# Side-chain substitutions in a nanobody against a Burkholderia carrier domain

A loop glutamate stood out in the modelled site on this target, a carrier domain-containing protein from Burkholderia. Both the framework and CDR3 of the starting nanobody gathered around it. All structures and effects on binding described here were computed, and none was measured in an experiment.

Target sequence: MSDVTTKHEIIDVIRTELLPALESVAGVDPADIGADTRLLGEGLALDSLDVLDLQVALEGRFRVSLPVLNRALIEASGNSVGGLAALVIEHRSQAAA

Starting nanobody: QGQLVESGGGLVQPGGSLRLSCADAGDAFRRSAMAWYRQAPGKERELVARISSSGRAYYADFVKGRFTISRDNAKSTLYLQMNSLKPEDTAMYYCARPSFRGGSGDNHYWGQGTRVTVSA

The predicted pose of the binder on its target:
């Protein structure tokens, strides 16, 4: 039970725990972050250091090993909190390999 | 939502200063985060600074101590004080009311921009 984490639960952790810890989120009201909040570009505009910190946090919090979380991967995942949660799910199910 | 109107751009020499203003005619200014973006020719639009509704500020690395974002909620006006200007600061500067919530084609609400040119 505790090992099965839904996409909704992963989104909630990213939204409420991981993103607010990033420096670039300082100018964002916390209540405004949701599942389709865009991470790069005209959204939160996370910089390369923020993205590095976010990858470390995701891997630690969800005990997954992600590919390098670069602009191309984030865009391919939808450039959104929801897309990031889907990426976590994909790699969590592959962790036993 | 009211229109955002930027002003204060112009031509300045390197090392000079400008103060940009953005007037928001709508009622939502006080409750909204506000931001400045810029776009140089041939480059993507990039965040310069953002300020929360409560006044917490974030600055892009390239700004580092040279620019100050501020807001006057009584006047519904956003400001950007730009000091120690460099030629690479040359760009169109846009005021924005950011959208961070998902849904119905939500995008930042943009002003028309004000041009800043830094050259000798």

That glutamate, target E42, lay against binder Y37 and W110, formed a salt bridge with binder R45, and hydrogen-bonded through its backbone to binder H108. CDR2 covered the stretch around target S24 to D29, while CDR3 reached target A31, D32 and T37. Each variant was compared with its parent, the best design up to that point. Substitutions always refer to the binder.

1. S53->E + Y58->W + F100->M altered CDR2 and CDR3. S53 had hydrogen-bonded to target D29, Y58 had touched target E23, S24 and D47, and F100 had rested against target V28, D32, G43 and L44. Predicted binding was weaker, and no reliable pose emerged. A glutamate near target D29 may have been repelled, though the three effects could not be separated.

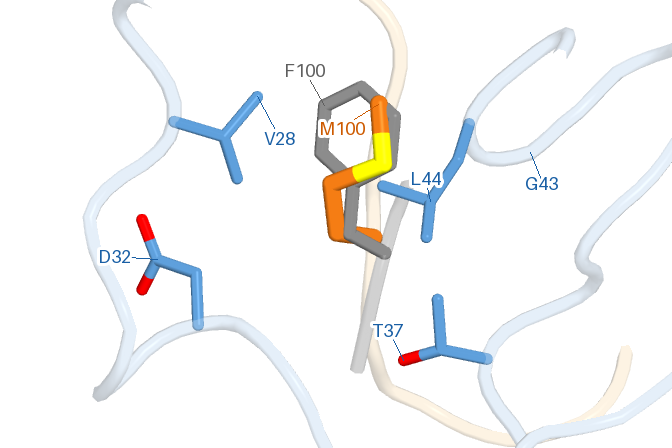
F100->M is shown with the old side chain in gray, the new one in orange, and target V28, D32, T37, G43 and L44 in blue. Dashes in these pictures mark polar contacts in a single prediction; a bond that most other predictions lack is treated as absent in the text.

2. F100->L + H108->N replaced two rings in CDR3, the first lying against target V28 and L44, the second hydrogen-bonded to the backbone of target E42. The pair was predicted to destabilize the complex. The nanobody could not be placed with confidence, so no contacts were available to explain why.

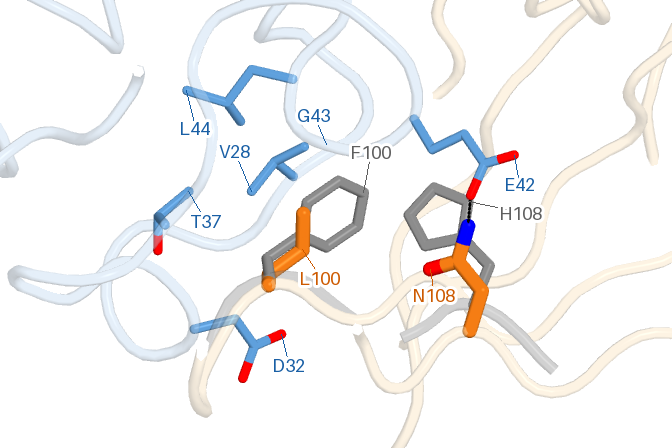
F100->L + H108->N appears with target V28, T37, E42, G43 and L44.

3. In A33->R + R101->F, the CDR1 alanine had only grazed target G27 and D29, while the CDR3 arginine had hydrogen-bonded to the backbone of target A31 and leaned on target D32. Predicted binding weakened, and the pose was uncertain. A phenylalanine side chain cannot donate hydrogen bonds, which offered one possible cause.

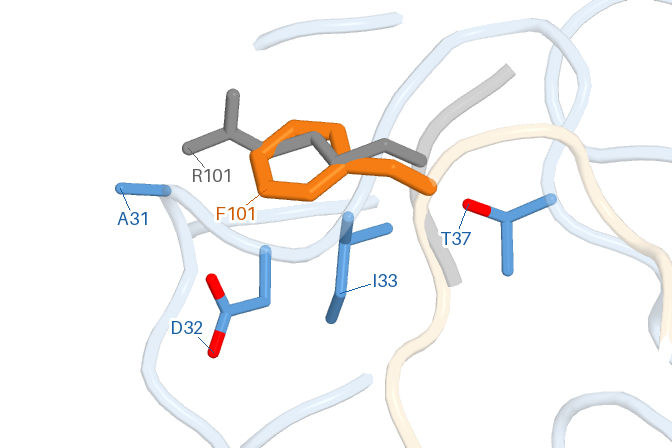
R101->F is drawn beside target A31, D32, I33 and T37.

4. R56->L + F100->T + N107->S came next. In CDR2, R56 had touched target A26 and bonded to its backbone. F100 had covered the patch around target V28, and N107 in CDR3 had no lasting partner. This variant was predicted to bind more weakly and gave no dependable pose. Small, polar threonine may have covered that largely nonpolar patch poorly.

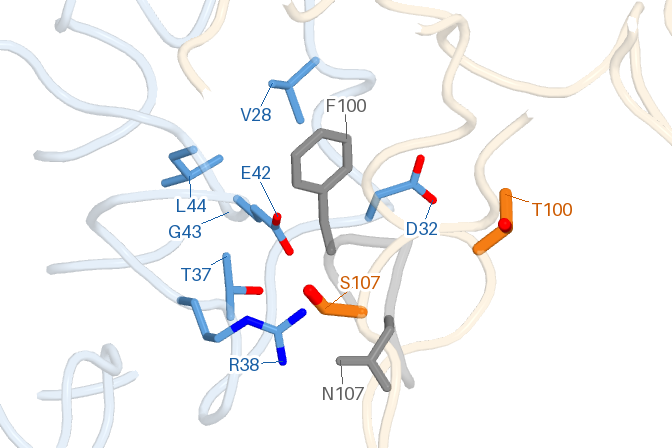
F100->T + N107->S is overlaid on the parent's pose, near target V28, T37, R38, E42 and L44.

5. R50->Y + F100->T combined the same replacement beside target V28 with one in CDR2, where R50 had hydrogen-bonded to the backbones of target S24, G43 and L44. The result was weaker predicted binding, with the new contacts unresolved. Arginine can span several backbone carbonyls, which a single tyrosine hydroxyl probably could not do, although T100 may also have contributed.

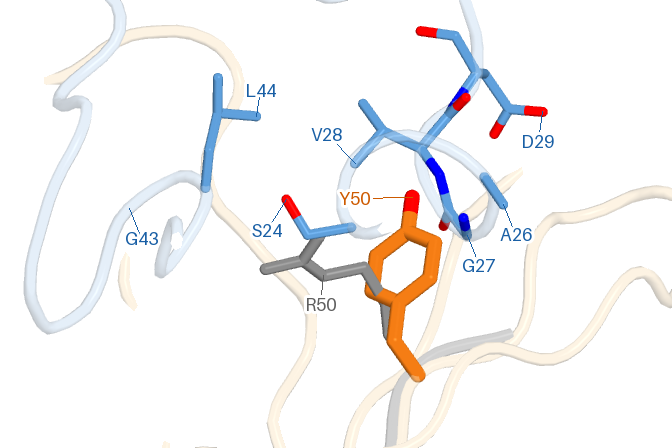
R50->Y is superimposed on the parent's pose among target S24, G27, V28, G43 and L44.

6. S52->Y + G102->H + N107->Y introduced three rings. S52 in CDR2 had sat against target G27, backbone bonded to backbone. In CDR3, the backbone of G102 had bonded to target D36, and N107 had made no steady contact. The substitutions were predicted to destabilize the complex. No clear pose was found, but crowding where the backbones ran close was a plausible cause.

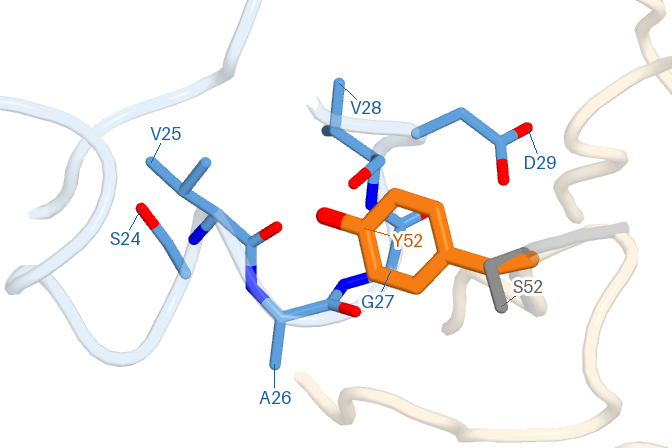
S52->Y is laid onto the parent's pose alongside target S24 through D29.

7. R56->T + S99->N + F100->L changed the arginine bonded to target A26, a CDR3 serine with no regular contact, and the ring over target V28. Predicted binding was stronger, and this variant became the parent. T56 still touched target A26, while L100 kept contact with target V28 and G43 and the backbone bond to target T37. Binder R101 gained a backbone bond to target T37 as binder G102 lost its bond to target D36. CDR3 may have settled more favorably, but leucine had also appeared in variant 2, and no single substitution could be credited.

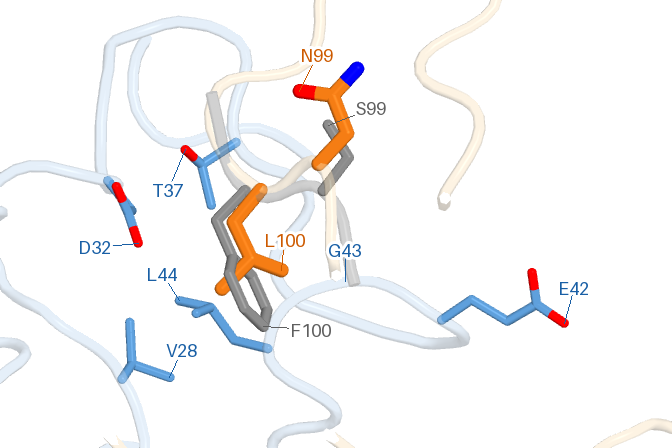
S99->N + F100->L is shown with target V28, D32, T37, E42 and G43.

8. R101->Y + G103->N lay within CDR3. R101 had hydrogen-bonded to the backbones of target A31, D32, I33 and T37, whereas G103 had just brushed target D36. Predicted binding was much weaker, with no trustworthy pose. As in variant 3, an aromatic ring probably could not reproduce the arginine's side-chain bonds, and losing glycine may also have restricted the loop.

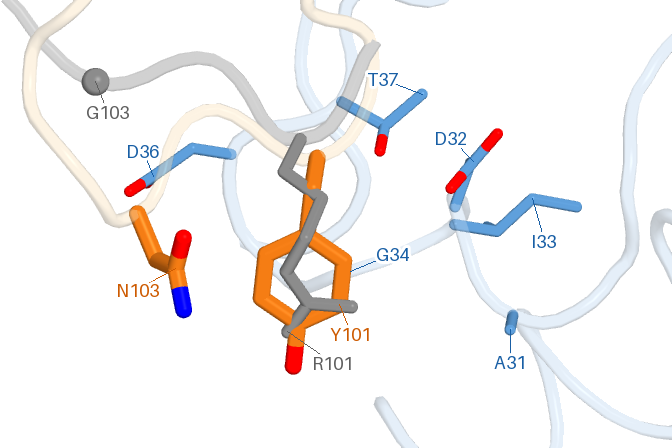
R101->Y + G103->N appears beside target A31, D32, I33, D36 and T37.

9. R31->S + L100->P + D106->G involved a faint CDR1 contact with target D29, the leucine whose backbone bonded to target T37, and a CDR3 salt bridge to target R38. The combination was predicted to destabilize the complex greatly, and its placement remained uncertain. Proline constrains the backbone and has no amide hydrogen, while glycine cannot form the salt bridge, so either could have been costly.

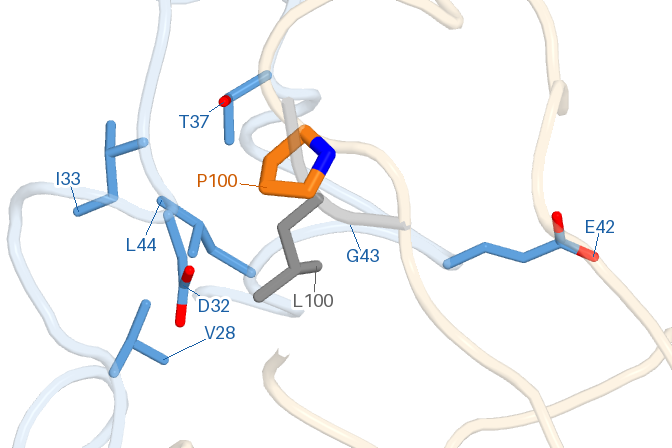
L100->P is drawn with target V28, D32, I33, T37 and G43.

10. Before Y58->S + R101->L, the tyrosine had rested on target E23 and S24, and the arginine had bonded to the backbone around target A31 and I33. Far weaker predicted binding followed, without a settled pose. The loss of arginine's hydrogen-bond donors was again a likely factor, alongside the smaller surface offered by serine.

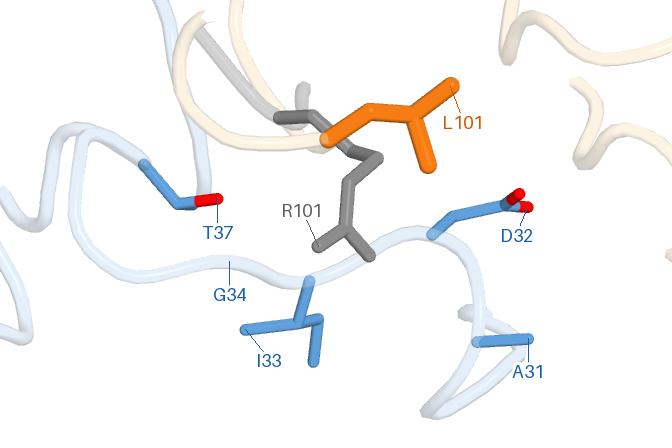
R101->L is shown next to target A31, D32, I33, G34 and T37.

11. S54->D + T56->Y was confined to CDR2, where S54 had skimmed target D29 and T56 had touched target A26. Binding was predicted to be much weaker, and the new contacts could not be assigned. The aspartate may have been repelled by target D29, or the rigid tyrosine ring may have fitted poorly.

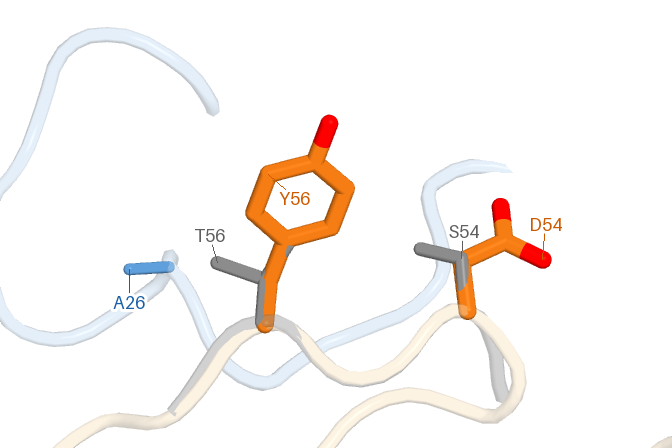
S54->D + T56->Y is overlaid on the parent's pose near target A26.

12. A33->L + P98->L placed leucines in CDR1 and CDR3. In this parent, the backbone of A33 had hydrogen-bonded to target D29, and P98 had no consistent contact. The pair was predicted to stabilize the complex, and both were carried forward. L33 now lay against target V28, while L98 still lacked a steady partner. Binder T56 and R101 gained contact with target G27 and I33, respectively. Binder R50 lost its packing against target G27 and V28, and binder Y37 lost a bond to the backbone of target E42. The benefit may have come from pairing leucine with valine, or from freeing CDR3 of a proline.

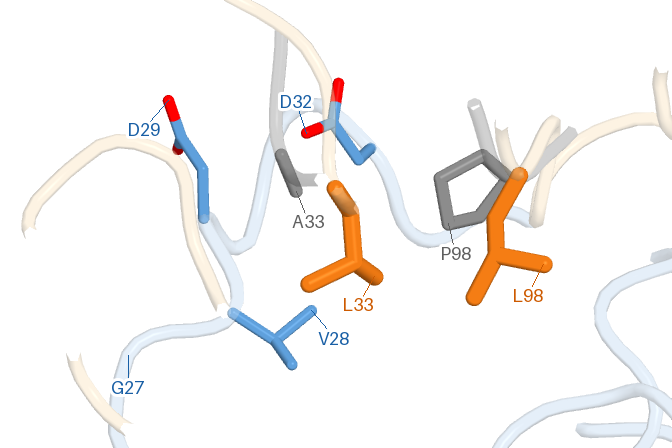
A33->L + P98->L appears with target G27, V28, D29 and D32.

13. R101->S + H108->F replaced two side chains that had bonded to the target's backbone, the arginine at target A31 and I33 and the histidine at target E42. Predicted binding was far weaker. S101 scarcely reached target D32 and T37, and F108 rested on target E42 and G43 without a hydrogen bond. Binder R50 gained a bond to target G43, while binder T56 lost contact with target A26. The new contacts apparently could not compensate for the missing bonds.

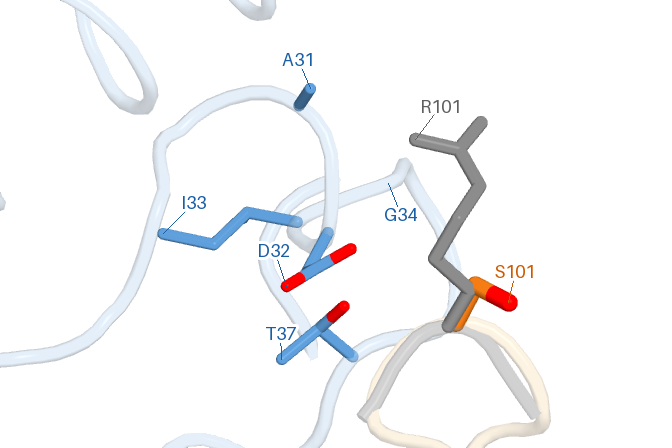
R101->S is drawn beside target A31, D32, I33, G34 and T37.

14. In R50->F + L100->S + G103->E, the arginine had bonded to the backbones of target S24 and L44, the leucine had contacted target T37 and G43, and the glycine had grazed target D36 and R38. The set was predicted to destabilize the complex severely and yielded no reliable pose. As in variant 5, a ring at binder position 50 and a small polar residue at 100 may have sacrificed both hydrogen bonding and packing.

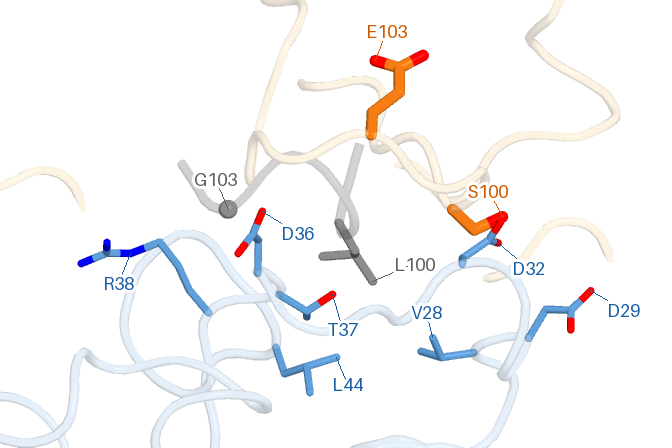
L100->S + G103->E is superimposed on the parent's pose, with target V28, D32, D36, T37 and R38.

15. Y58->R + L100->F exchanged a tyrosine that had touched target S24 and bonded to target D47, and restored the original ring beside target T37 and G43. Predicted binding was essentially unchanged, so the parent was kept. R58 formed salt bridges with target D47 and D50, and F100 spread over target V28, I33, T37, G43 and L44. The pose shifted, adding contacts with target V25 and D29, but binder Y37 and R45 lost their hold on target E42, and binder L47 left target A45. Gains in the loops seemed to be offset by losses in the framework.

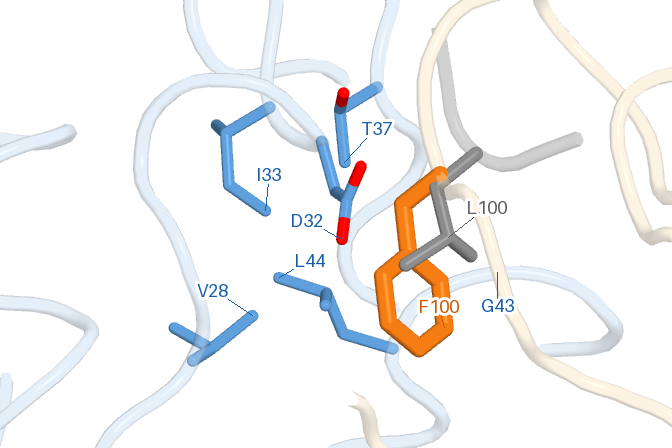
L100->F is shown among target V28, D32, I33, T37, G43 and L44.

16. A57->T + H108->N changed a CDR2 alanine with no steady contact and the histidine bonded to the backbone of target E42. Predicted binding was stronger, and both substitutions were retained. N108 preserved that bond, T57 found no lasting partner, and binder Y37 gained a bond to the backbone of target G41. The compact amide may have helped this target loop settle against the framework, though T57 could have acted indirectly. L100 and N108 had fared worse together in variant 2, which suggested that their value depended on the surrounding sequence.

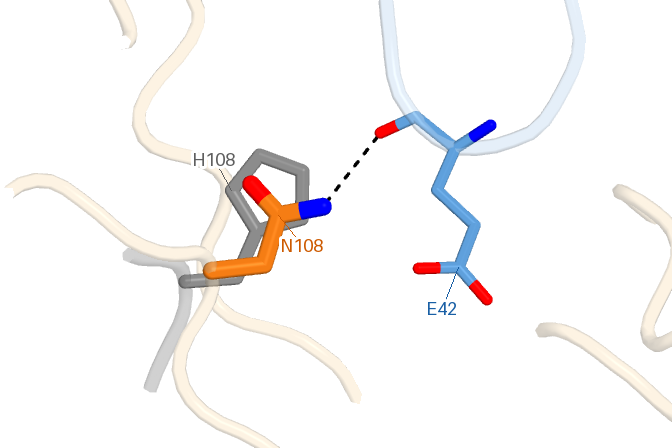
H108->N is drawn next to target E42.

The best design was variant 16, carrying A33->L + R56->T + A57->T + P98->L + S99->N + F100->L + H108->N. Its predicted binding was far stronger than that of the starting nanobody, although its interface was modelled with only moderate confidence.

Final nanobody: QGQLVESGGGLVQPGGSLRLSCADAGDAFRRSLMAWYRQAPGKERELVARISSSGTTYYADFVKGRFTISRDNAKSTLYLQMNSLKPEDTAMYYCARLNLRGGSGDNNYWGQGTRVTVSA

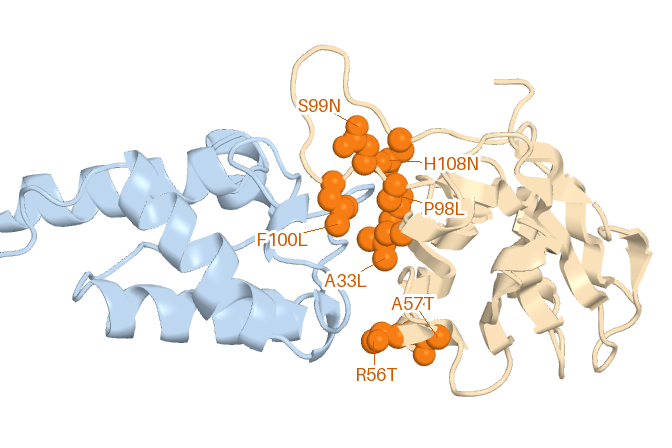
The whole final complex is shown with the target in pale blue, the binder in pale orange, and side chains that differ from the start as orange spheres.

Overall, the predictions favored a binder that offered hydrogen bonds to the target's exposed backbone. Binder R50 did so at target S24 and L44, binder R101 at target A31 and I33, and binder asparagine or histidine at 108 at target E42. They also favored nonpolar cover for target V28, with leucine at binder position 33 and leucine or phenylalanine at 100. Small binder residues S52 and T56 lay against target G27, binder Y58 covered target S24, and framework residues Y37, W110, L47 and E44 held target E42, A45 and R71.

The predictions disfavored variants that replaced either of those arginines, put proline or a small polar residue at binder position 100, added acids near target D29, or placed tyrosine at binder position 52 or 56. Because substitutions always came in groups, these preferences remained inferences. The favored designs adjusted the loops while keeping both arginines on the target's backbone and the framework around target E42.